# Fitting a minibinder to a strand edge of nitrate reductase

An exposed β-strand poses a chemical problem: its backbone needs hydrogen-bond partners in register, while nearby greasy side chains favor burial and charged ones favor water or an opposite charge. Here a 94-residue minibinder meets such a site on a Bacteroidota nitrate reductase, possibly a single domain of it. Nothing here is measured; every structure and outcome is a prediction.

Target: MKNYFNKQVDSDSKEISIKIKQWVKTYFRLPDEGCVVMVSELTCADEGCPDIETVISILMKPEAKILKINKPTALIRIHDIQALGEKHLAENII

Starting binder: SEELRVESLDLDEVIIVIDVAKDILESLGIDVDDIKVPEDGNAENIVKILKAILKKLRPAIDKGSPSPEFKILFMIIENLDDNLEDKVKKEKSS

Co-folded model of the target and the binder:
């Protein structure tokens, strides 16, 4: 039996992360192949620094698109991703 | 003093991350001819490539004022290297 350690995500966070990835792929109209979507949490290690941010990283040649949302991954809603997707599509059409 | 909690990726996804990182290094004028994008998922080989990428990225982090995107990419690659190296070590010891 293999023990897989993930420094970032437990099983509940993993389910939410999968859902967010699916929303990102849908609302950013990303291709099925050659594209990696990562959902990460950025925490401040300093004393008195309370913030947890969600980082969505879209890795698709030739670039990495990095998006920050000022809330923990567990609080991300579909409308948060839809709004970012609309902005992304507007930028890439024009 | 920021920490990025990154989910695990399968080896095919890590290969895409390597490919994107190579393009970004080239855009910065950094020589990447010694970095070969792997065609398949050999974990030990991929760890070696991730470490080579980190060696090329680290001077830009230490001496420059890197963009937020660049810092996140570095942290992603650092976490992927650590996670994959841990898996390789555990598989060898079993």
């Amino acid at each position: 039996m293999k023990n897989y350690f993930n420094k970032q995500v437990d099983s509940d966070s993993k389910e939410i992360s999968i859902k967010i990835k699916q929303w990102v792929k849908t609302y950013f109209r990303l291709p099925d192949e050659g594209c990696v979507v990562m959902v990460s949490e950025l925490t401040c290690a300093d004393e008195g620094c309370p913030d947890i941010e969600t980082v969505i990283s879209i890795l698709m040649k030739p670039e990495a698109k990095i998006l920050k949302i000022n809330k923990p991954t567990a609080l991300i809603r579909i409308h948060d991703i839809q709004a970012l997707g609309e902005k992304h599509l507007a930028e890439n059409i024009i | 003093s920021e920490e990025l909690r990154v989910e695990s990726l399968d080896l095919d996804e890590v290969i895409i991350v390597i490919d994107v990182a190579k393009d970004i290094l080239e855009s910065l004028g950094i020589d990447v001819d010694d970095i070969k994008v792997p065609e398949d998922g050999n974990a030990e080989n991929i760890v070696k490539i991730l470490k080579a990428i980190l060696k090329k990225l680290r001077p830009a982090i230490d001496k420059g004022s890197p963009s937020p995107e660049f810092k996140i990419l570095f942290m992603i690659i650092e976490n992927l290297d650590d996670n994959l190296e841990d898996k390789v070590k555990k598989e060898k010891s079993s």

The binder's first strand pairs with target E41 and T43, while its first and third helices cover target V36, M38, L59 and I66. Substitutions always refer to the binder. Each round is compared with the reference, the best design so far.

## Round 1: E7→A + D82→Q

Q: What follows from removing acids in a loop and the third helix?

A: A large predicted loss. Binder E7 hydrogen-bonds to target S17 and forms a salt bridge with target K21; alanine does neither, and the pose shifts. Position 82 has no steady contact, making E7→A the likelier cause.

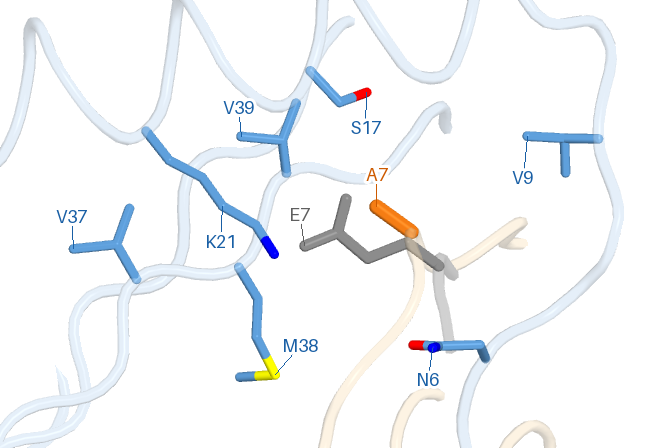
E7→A near target S17, K21 and V39, with the old side chain gray, the new one orange and target residues blue. The close-ups each come from a single predicted structure, whose polar contacts are dashed; the discussion ignores those that don't recur across predictions.

## Round 2: D12→K + D23→A

Q: How does a less acidic first helix fare?

A: It is expected to help. Binder A23 gives up aspartate's salt bridge to target K61 but rests against both K61 and P62, which may suit a small nonpolar group. Position 12 stays off the interface, though its share cannot be separated. This becomes the reference.

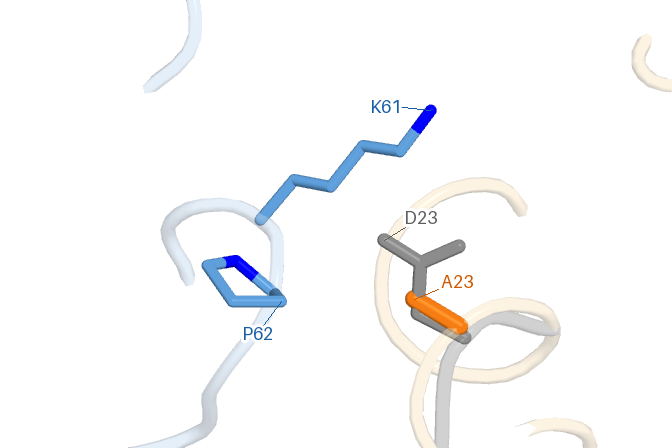
D23→A beside target K61 and P62.

## Round 3: E2→P + E3→H + E26→K + I76→M

Q: What if the strand and two helices change together?

A: The result is a predicted loss. Binder P2 only brushes target L42, where glutamate packed, and binder S1 loses its backbone bond to target A45. A looser strand tip may outweigh binder M76 reaching target L59.

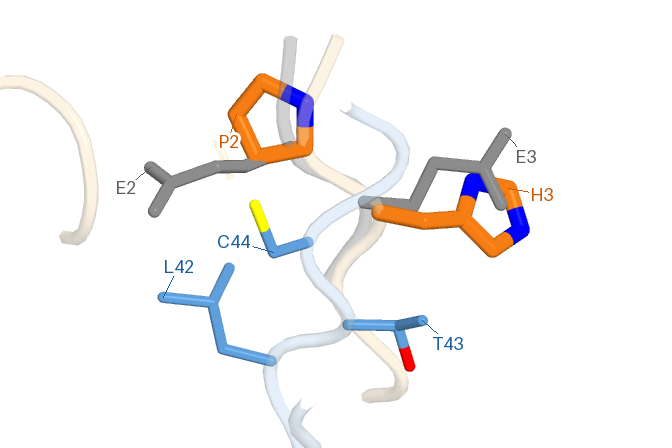
E2→P + E3→H beside target L42, T43 and C44.

## Round 4: L4→R + I76→Y

Q: What do larger, more polar side chains do here?

A: They are expected to hurt badly. Binder L4 nestles against target S40, L42 and V55; arginine leaves this patch, plausibly because its charge resists burial, and the pose moves. Binder Y76 still meets target M38.

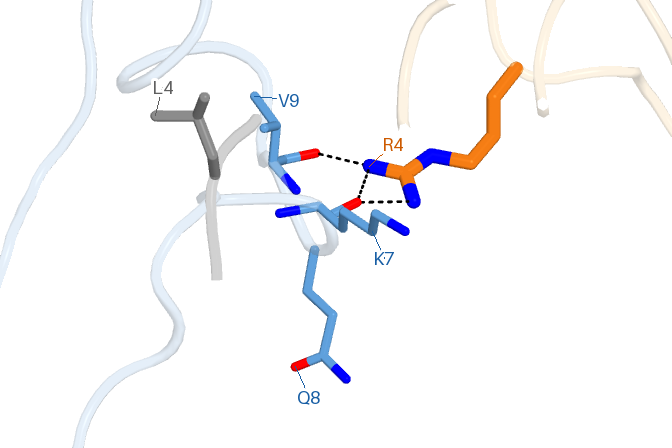
L4→R with target K7, Q8 and V9, the old binder overlaid on the new pose.

## Round 5: E3→N + L4→Y + R5→H + V20→W

Q: What comes of rewriting the mid-strand and enlarging position 20?

A: A large loss is predicted. Binder positions 3 and 5 lose their backbone bonds to target T43 and E41, and Y4 abandons leucine's patch. Binder W20 keeps target L59 but loses M60 and K61. The broken strand pairing probably matters.

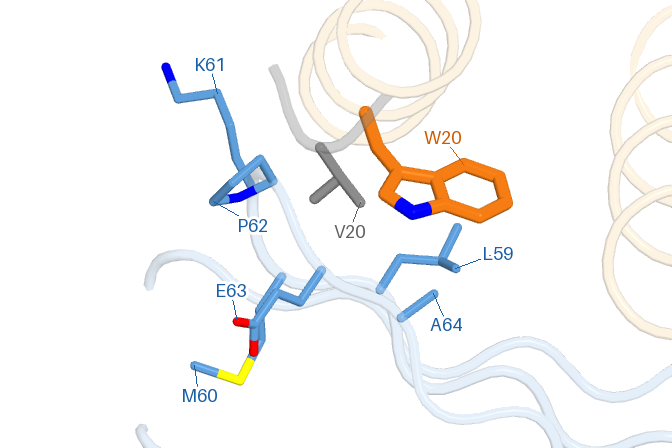
V20→W beside target L59 through A64.

## Round 6: D19→E + I24→V

Q: What do conservative swaps in the first helix achieve?

A: No clear change is predicted, so the reference stays. Binder E19 loses aspartate's salt bridge to target K61, suggesting that this pair is dispensable. Position 24 only skims target P62 either way.

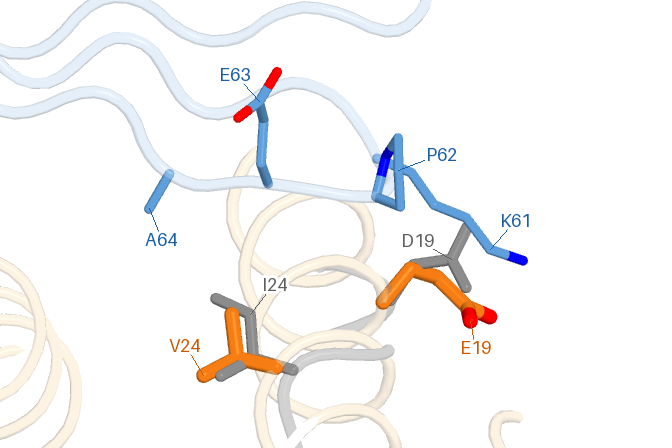
D19→E + I24→V near target K61 through A64.

## Round 7: L4→R + E13→M + A23→L + I24→M

Q: How does a strand arginine fare alongside a remodelled first helix?

A: This is a large predicted loss, with no reliable pose to inspect. Arginine again replaces the leucine covering target L42 and V55, a recurring suspect, but the helix substitutions could also contribute.

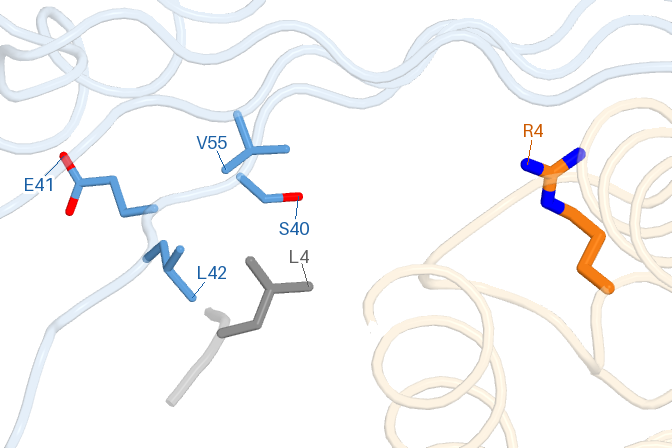
L4→R near target S40, L42 and V55, overlaid on the earlier pose.

## Round 8: E3→N + I76→Y

Q: What happens when these earlier substitutions are paired?

A: Together they are expected to hurt considerably. As in round 5, binder N3 lacks the backbone bond to target T43, consistent with asparagine's weak preference for strands. Binder Y76 retains target M38, though its bulk may disturb the fit.

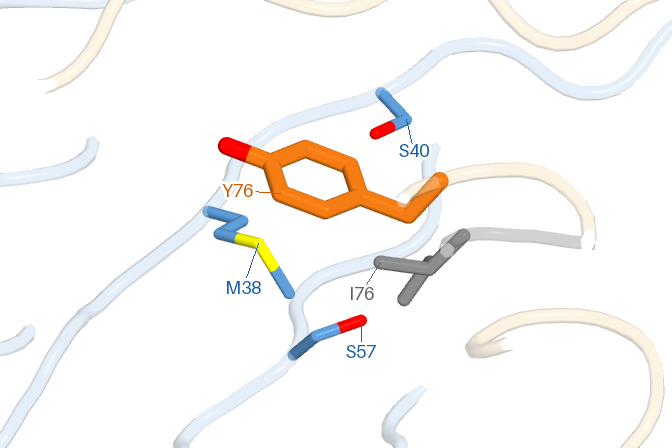
I76→Y beside target M38, S40 and S57.

## Round 9: E2→P + L9→A + I16→Q + I76→M

Q: What results from changes spread across strand, loop and helices?

A: The predicted loss is large, and no trustworthy pose emerges. In the reference, binder L9 and I16 both cover target V36. Shrinking one and making the other polar may uncover that greasy spot.

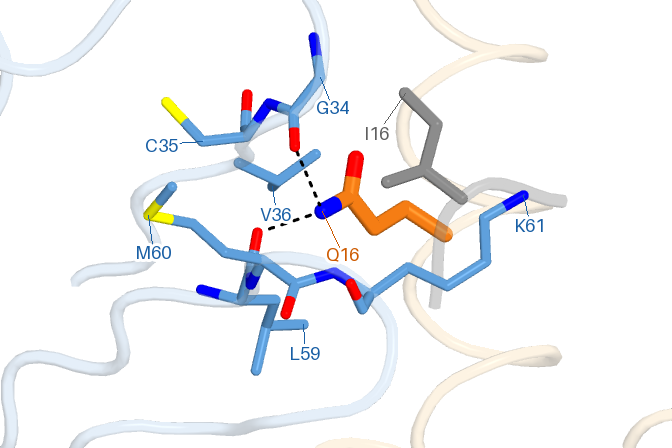
I16→Q near target G34, V36 and L59.

## Round 10: E2→S + V20→A

Q: What is the effect of smaller side chains at these positions?

A: Expect them to hurt. Binder S2 still touches target L42, but A20 keeps only target L59, losing valine's contact with M60 and K61. Alanine may be too small to seat the helix.

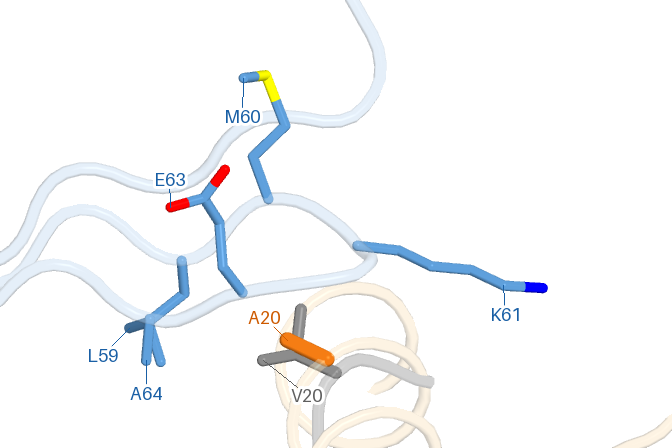
V20→A beside target L59, M60 and K61.

## Round 11: E7→L + L9→A + S27→K + P68→E

Q: How does the design respond to changes in the loop and two helices?

A: With a predicted gain, making this the reference. The pose shifts, and binder L7 trades glutamate's polar links for packing against target V9, S17, V39, S40, E41 and T73, plus a backbone bond to V39 that extends the strand pairing. Binder S8 now hydrogen-bonds to target S17 and K21, and binder E68 forms a salt bridge with target K68. Binder A9 and K27 make only glancing contact. Leucine seems to fill a space that alanine could not in round 1, but no substitution is isolated.

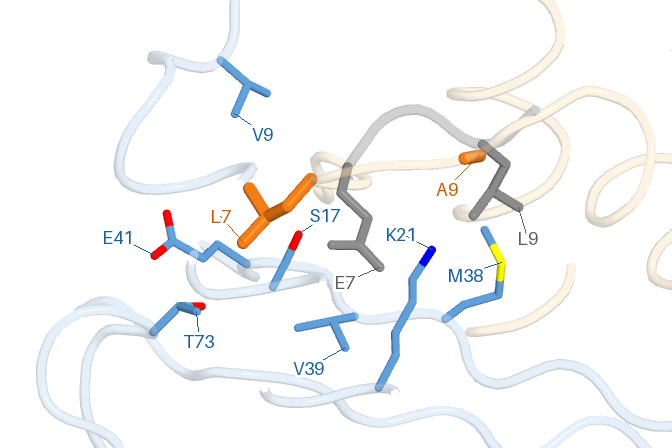
E7→L + L9→A near target V9, S17, K21 and V39, the old binder overlaid on the new pose.

## Round 12: V14→T + L54→I

Q: What do similar-sized replacements in the first two helices do?

A: The prediction is essentially unchanged, and the reference stands. Neither position steadily touches the target, before or after.

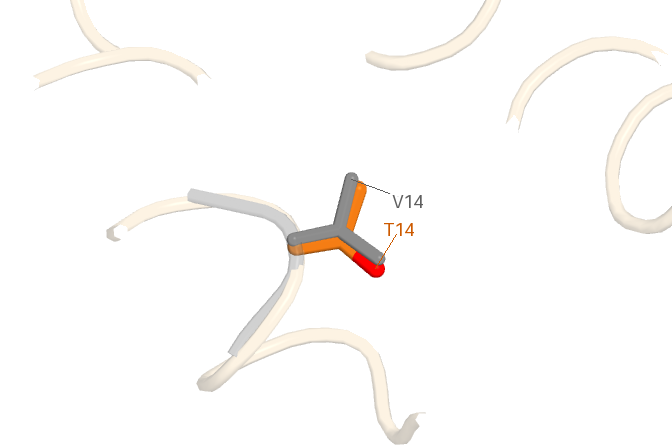
V14→T, with no target residue close enough to draw.

## Round 13: E3→K + S8→Y

Q: What about a charge reversal and an aromatic loop residue?

A: The outcome is a predicted tie, leaving the reference in place. Binder K3 preserves the backbone bond to target T43. Binder Y8 exchanges serine's side-chain hydrogen bonds for packing on target N3, K14 and I18, perhaps an even trade.

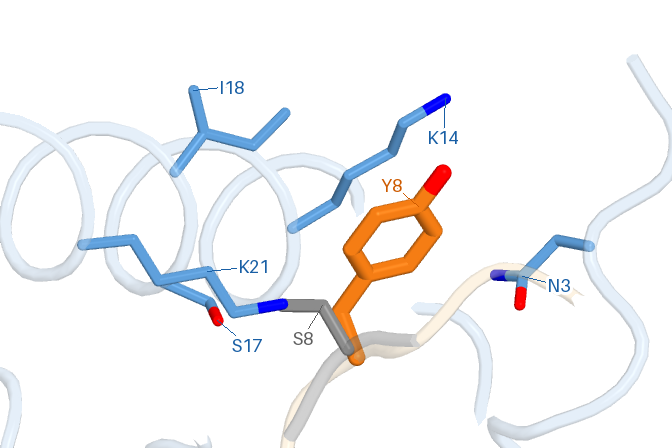
S8→Y among target N3, K14, S17, I18 and K21.

## Round 14: S1→L + E13→L + V20→W + L80→M

Q: How does a more hydrophobic face perform?

A: It brings a large predicted loss. Binder L13 forfeits glutamate's salt bridge to target K21, and binder M80 slips from target M38. Binder W20 gains a hydrogen bond to target E63's backbone, but its bulk may displace the helix, as binder V17 loses target L59.

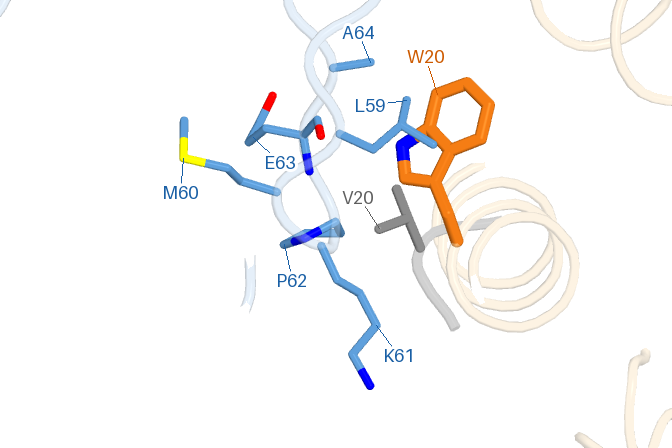
V20→W beside target L59, K61, P62 and E63.

## Round 15: E2→P + E3→K

Q: What happens when the strand's tip loses its acids?

A: It is expected neither to help nor to hurt, so the reference remains. Binder P2 packs against target L42, and K3 stays paired with target T43. Backbone geometry seems to matter more here than charge.

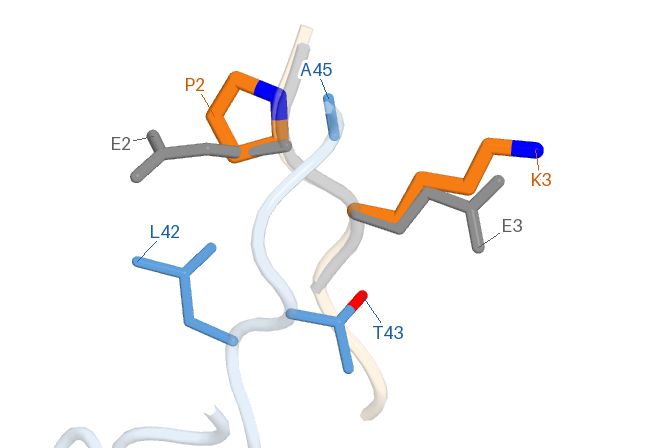
E2→P + E3→K beside target L42, T43 and A45.

## Round 16: R5→E + L7→H

Q: What follows from changing the strand's other end?

A: A large predicted loss follows. Both positions leave the target, the pose shifts, and pairing with target T43 and A45 also disappears. Binder E5 may repel target E41, arginine's former salt-bridge partner, while histidine may be too polar for leucine's niche.

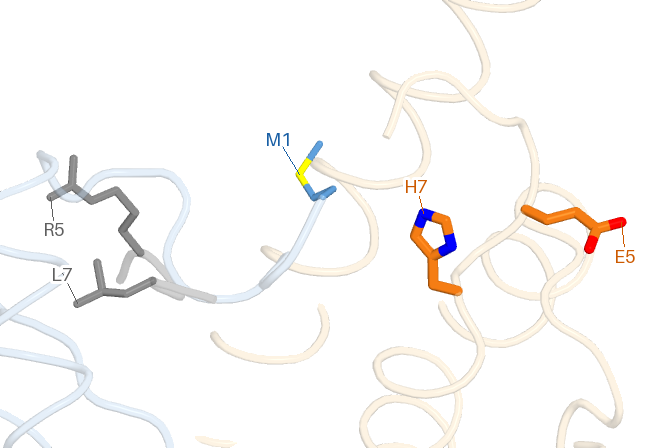
R5→E + L7→H with target M1, the old binder overlaid on the new pose.

## Round 17: A9→E + M75→S

Q: How do polar replacements in the loop and third helix fare?

A: They are expected to hurt greatly. Binder S75 loses methionine's contact with target L42, and binder E9 finds no partner. The pose moves, breaking binder R5's salt bridge to target E41. Either substitution could be responsible.

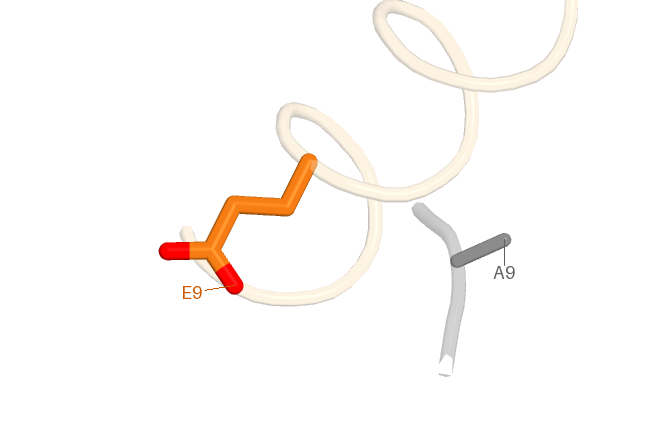
A9→E, the old binder overlaid on the new pose, with no target residue close enough to draw.

## Round 18: E2→K + L4→Y + E13→D + A23→G

Q: What does this mix of strand and helix substitutions yield?

A: The loss is predicted to be large, and the contacts explain little of it. Binder K2 and D13 keep their partners, and Y4 even hydrogen-bonds to target S40. Binder G23 loses target P62, and glycine may destabilize the helix.

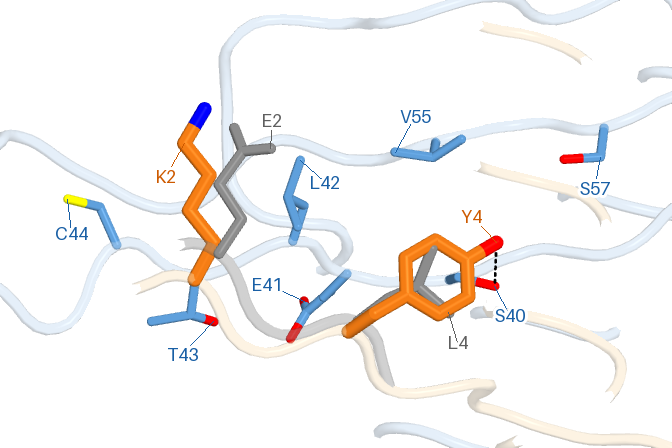
E2→K + L4→Y near target S40, L42 and V55.

## Round 19: V6→A + L73→W + I76→V + K90→G

Q: What comes of resizing residues in the strand and third helix?

A: A large predicted loss, without a dependable pose. In the reference, binder V6 and I76 cover target M38, and binder L73 meets target L59. Shrinking the first two while enlarging the third may spoil that fit.

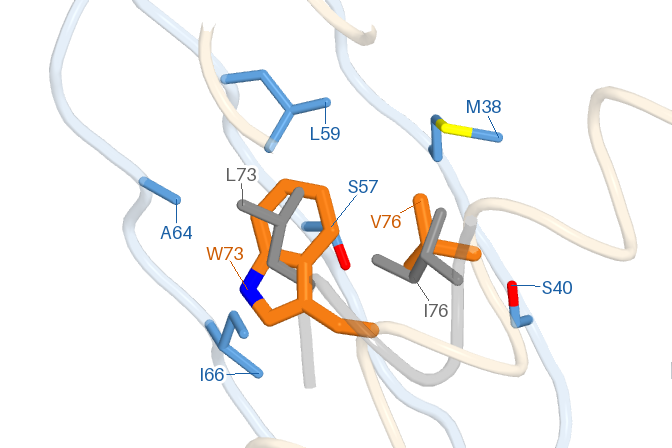
L73→W + I76→V near target M38, L59 and I66.

## The final design

The round 11 design is the best overall, a predicted gain over the start. It carries D12→K + D23→A from round 2 and E7→L + L9→A + S27→K + P68→E.

Final binder: SEELRVLSADLKEVIIVIDVAKAILEKLGIDVDDIKVPEDGNAENIVKILKAILKKLRPAIDKGSPSEEFKILFMIIENLDDNLEDKVKKEKSS

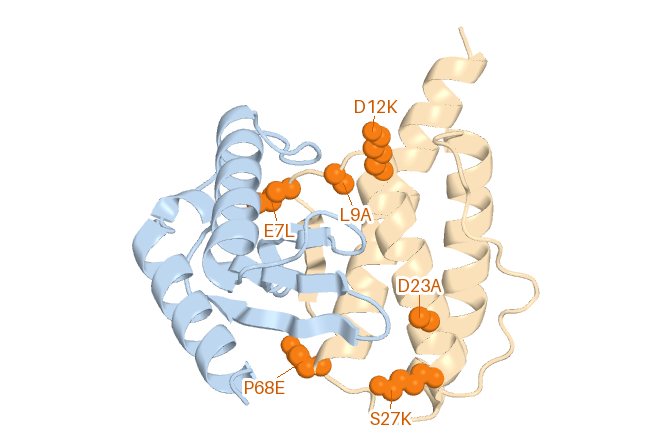
The final complex, with the target pale blue, the binder pale orange and side chains that differ from the start as orange spheres.

## What this target wants

The predictions favor a binder whose positions 1, 3, 5 and 7 pair through the backbone with target A45, T43, E41 and V39. They favor leucine at binder positions 4 and 7, and arginine at 5 opposite target E41. Position 3 accepts glutamate or lysine.

Medium-sized nonpolar side chains suit the adjoining face: binder V6, I76 and L80 on target M38, I16 on target V36, V20 and L73 on target L59, I72 on target I66, and M75 on target L42. Small binder A23 fits against target P62. At the rim, binder E13 and E68 meet target K21 and K68.

The predictions disfavor designs with asparagine at binder position 3, arginine or tyrosine at 4, alanine or histidine at 7, alanine or tryptophan at 20, or tyrosine at 76. Each appears only alongside other substitutions, so these cautions are inferences.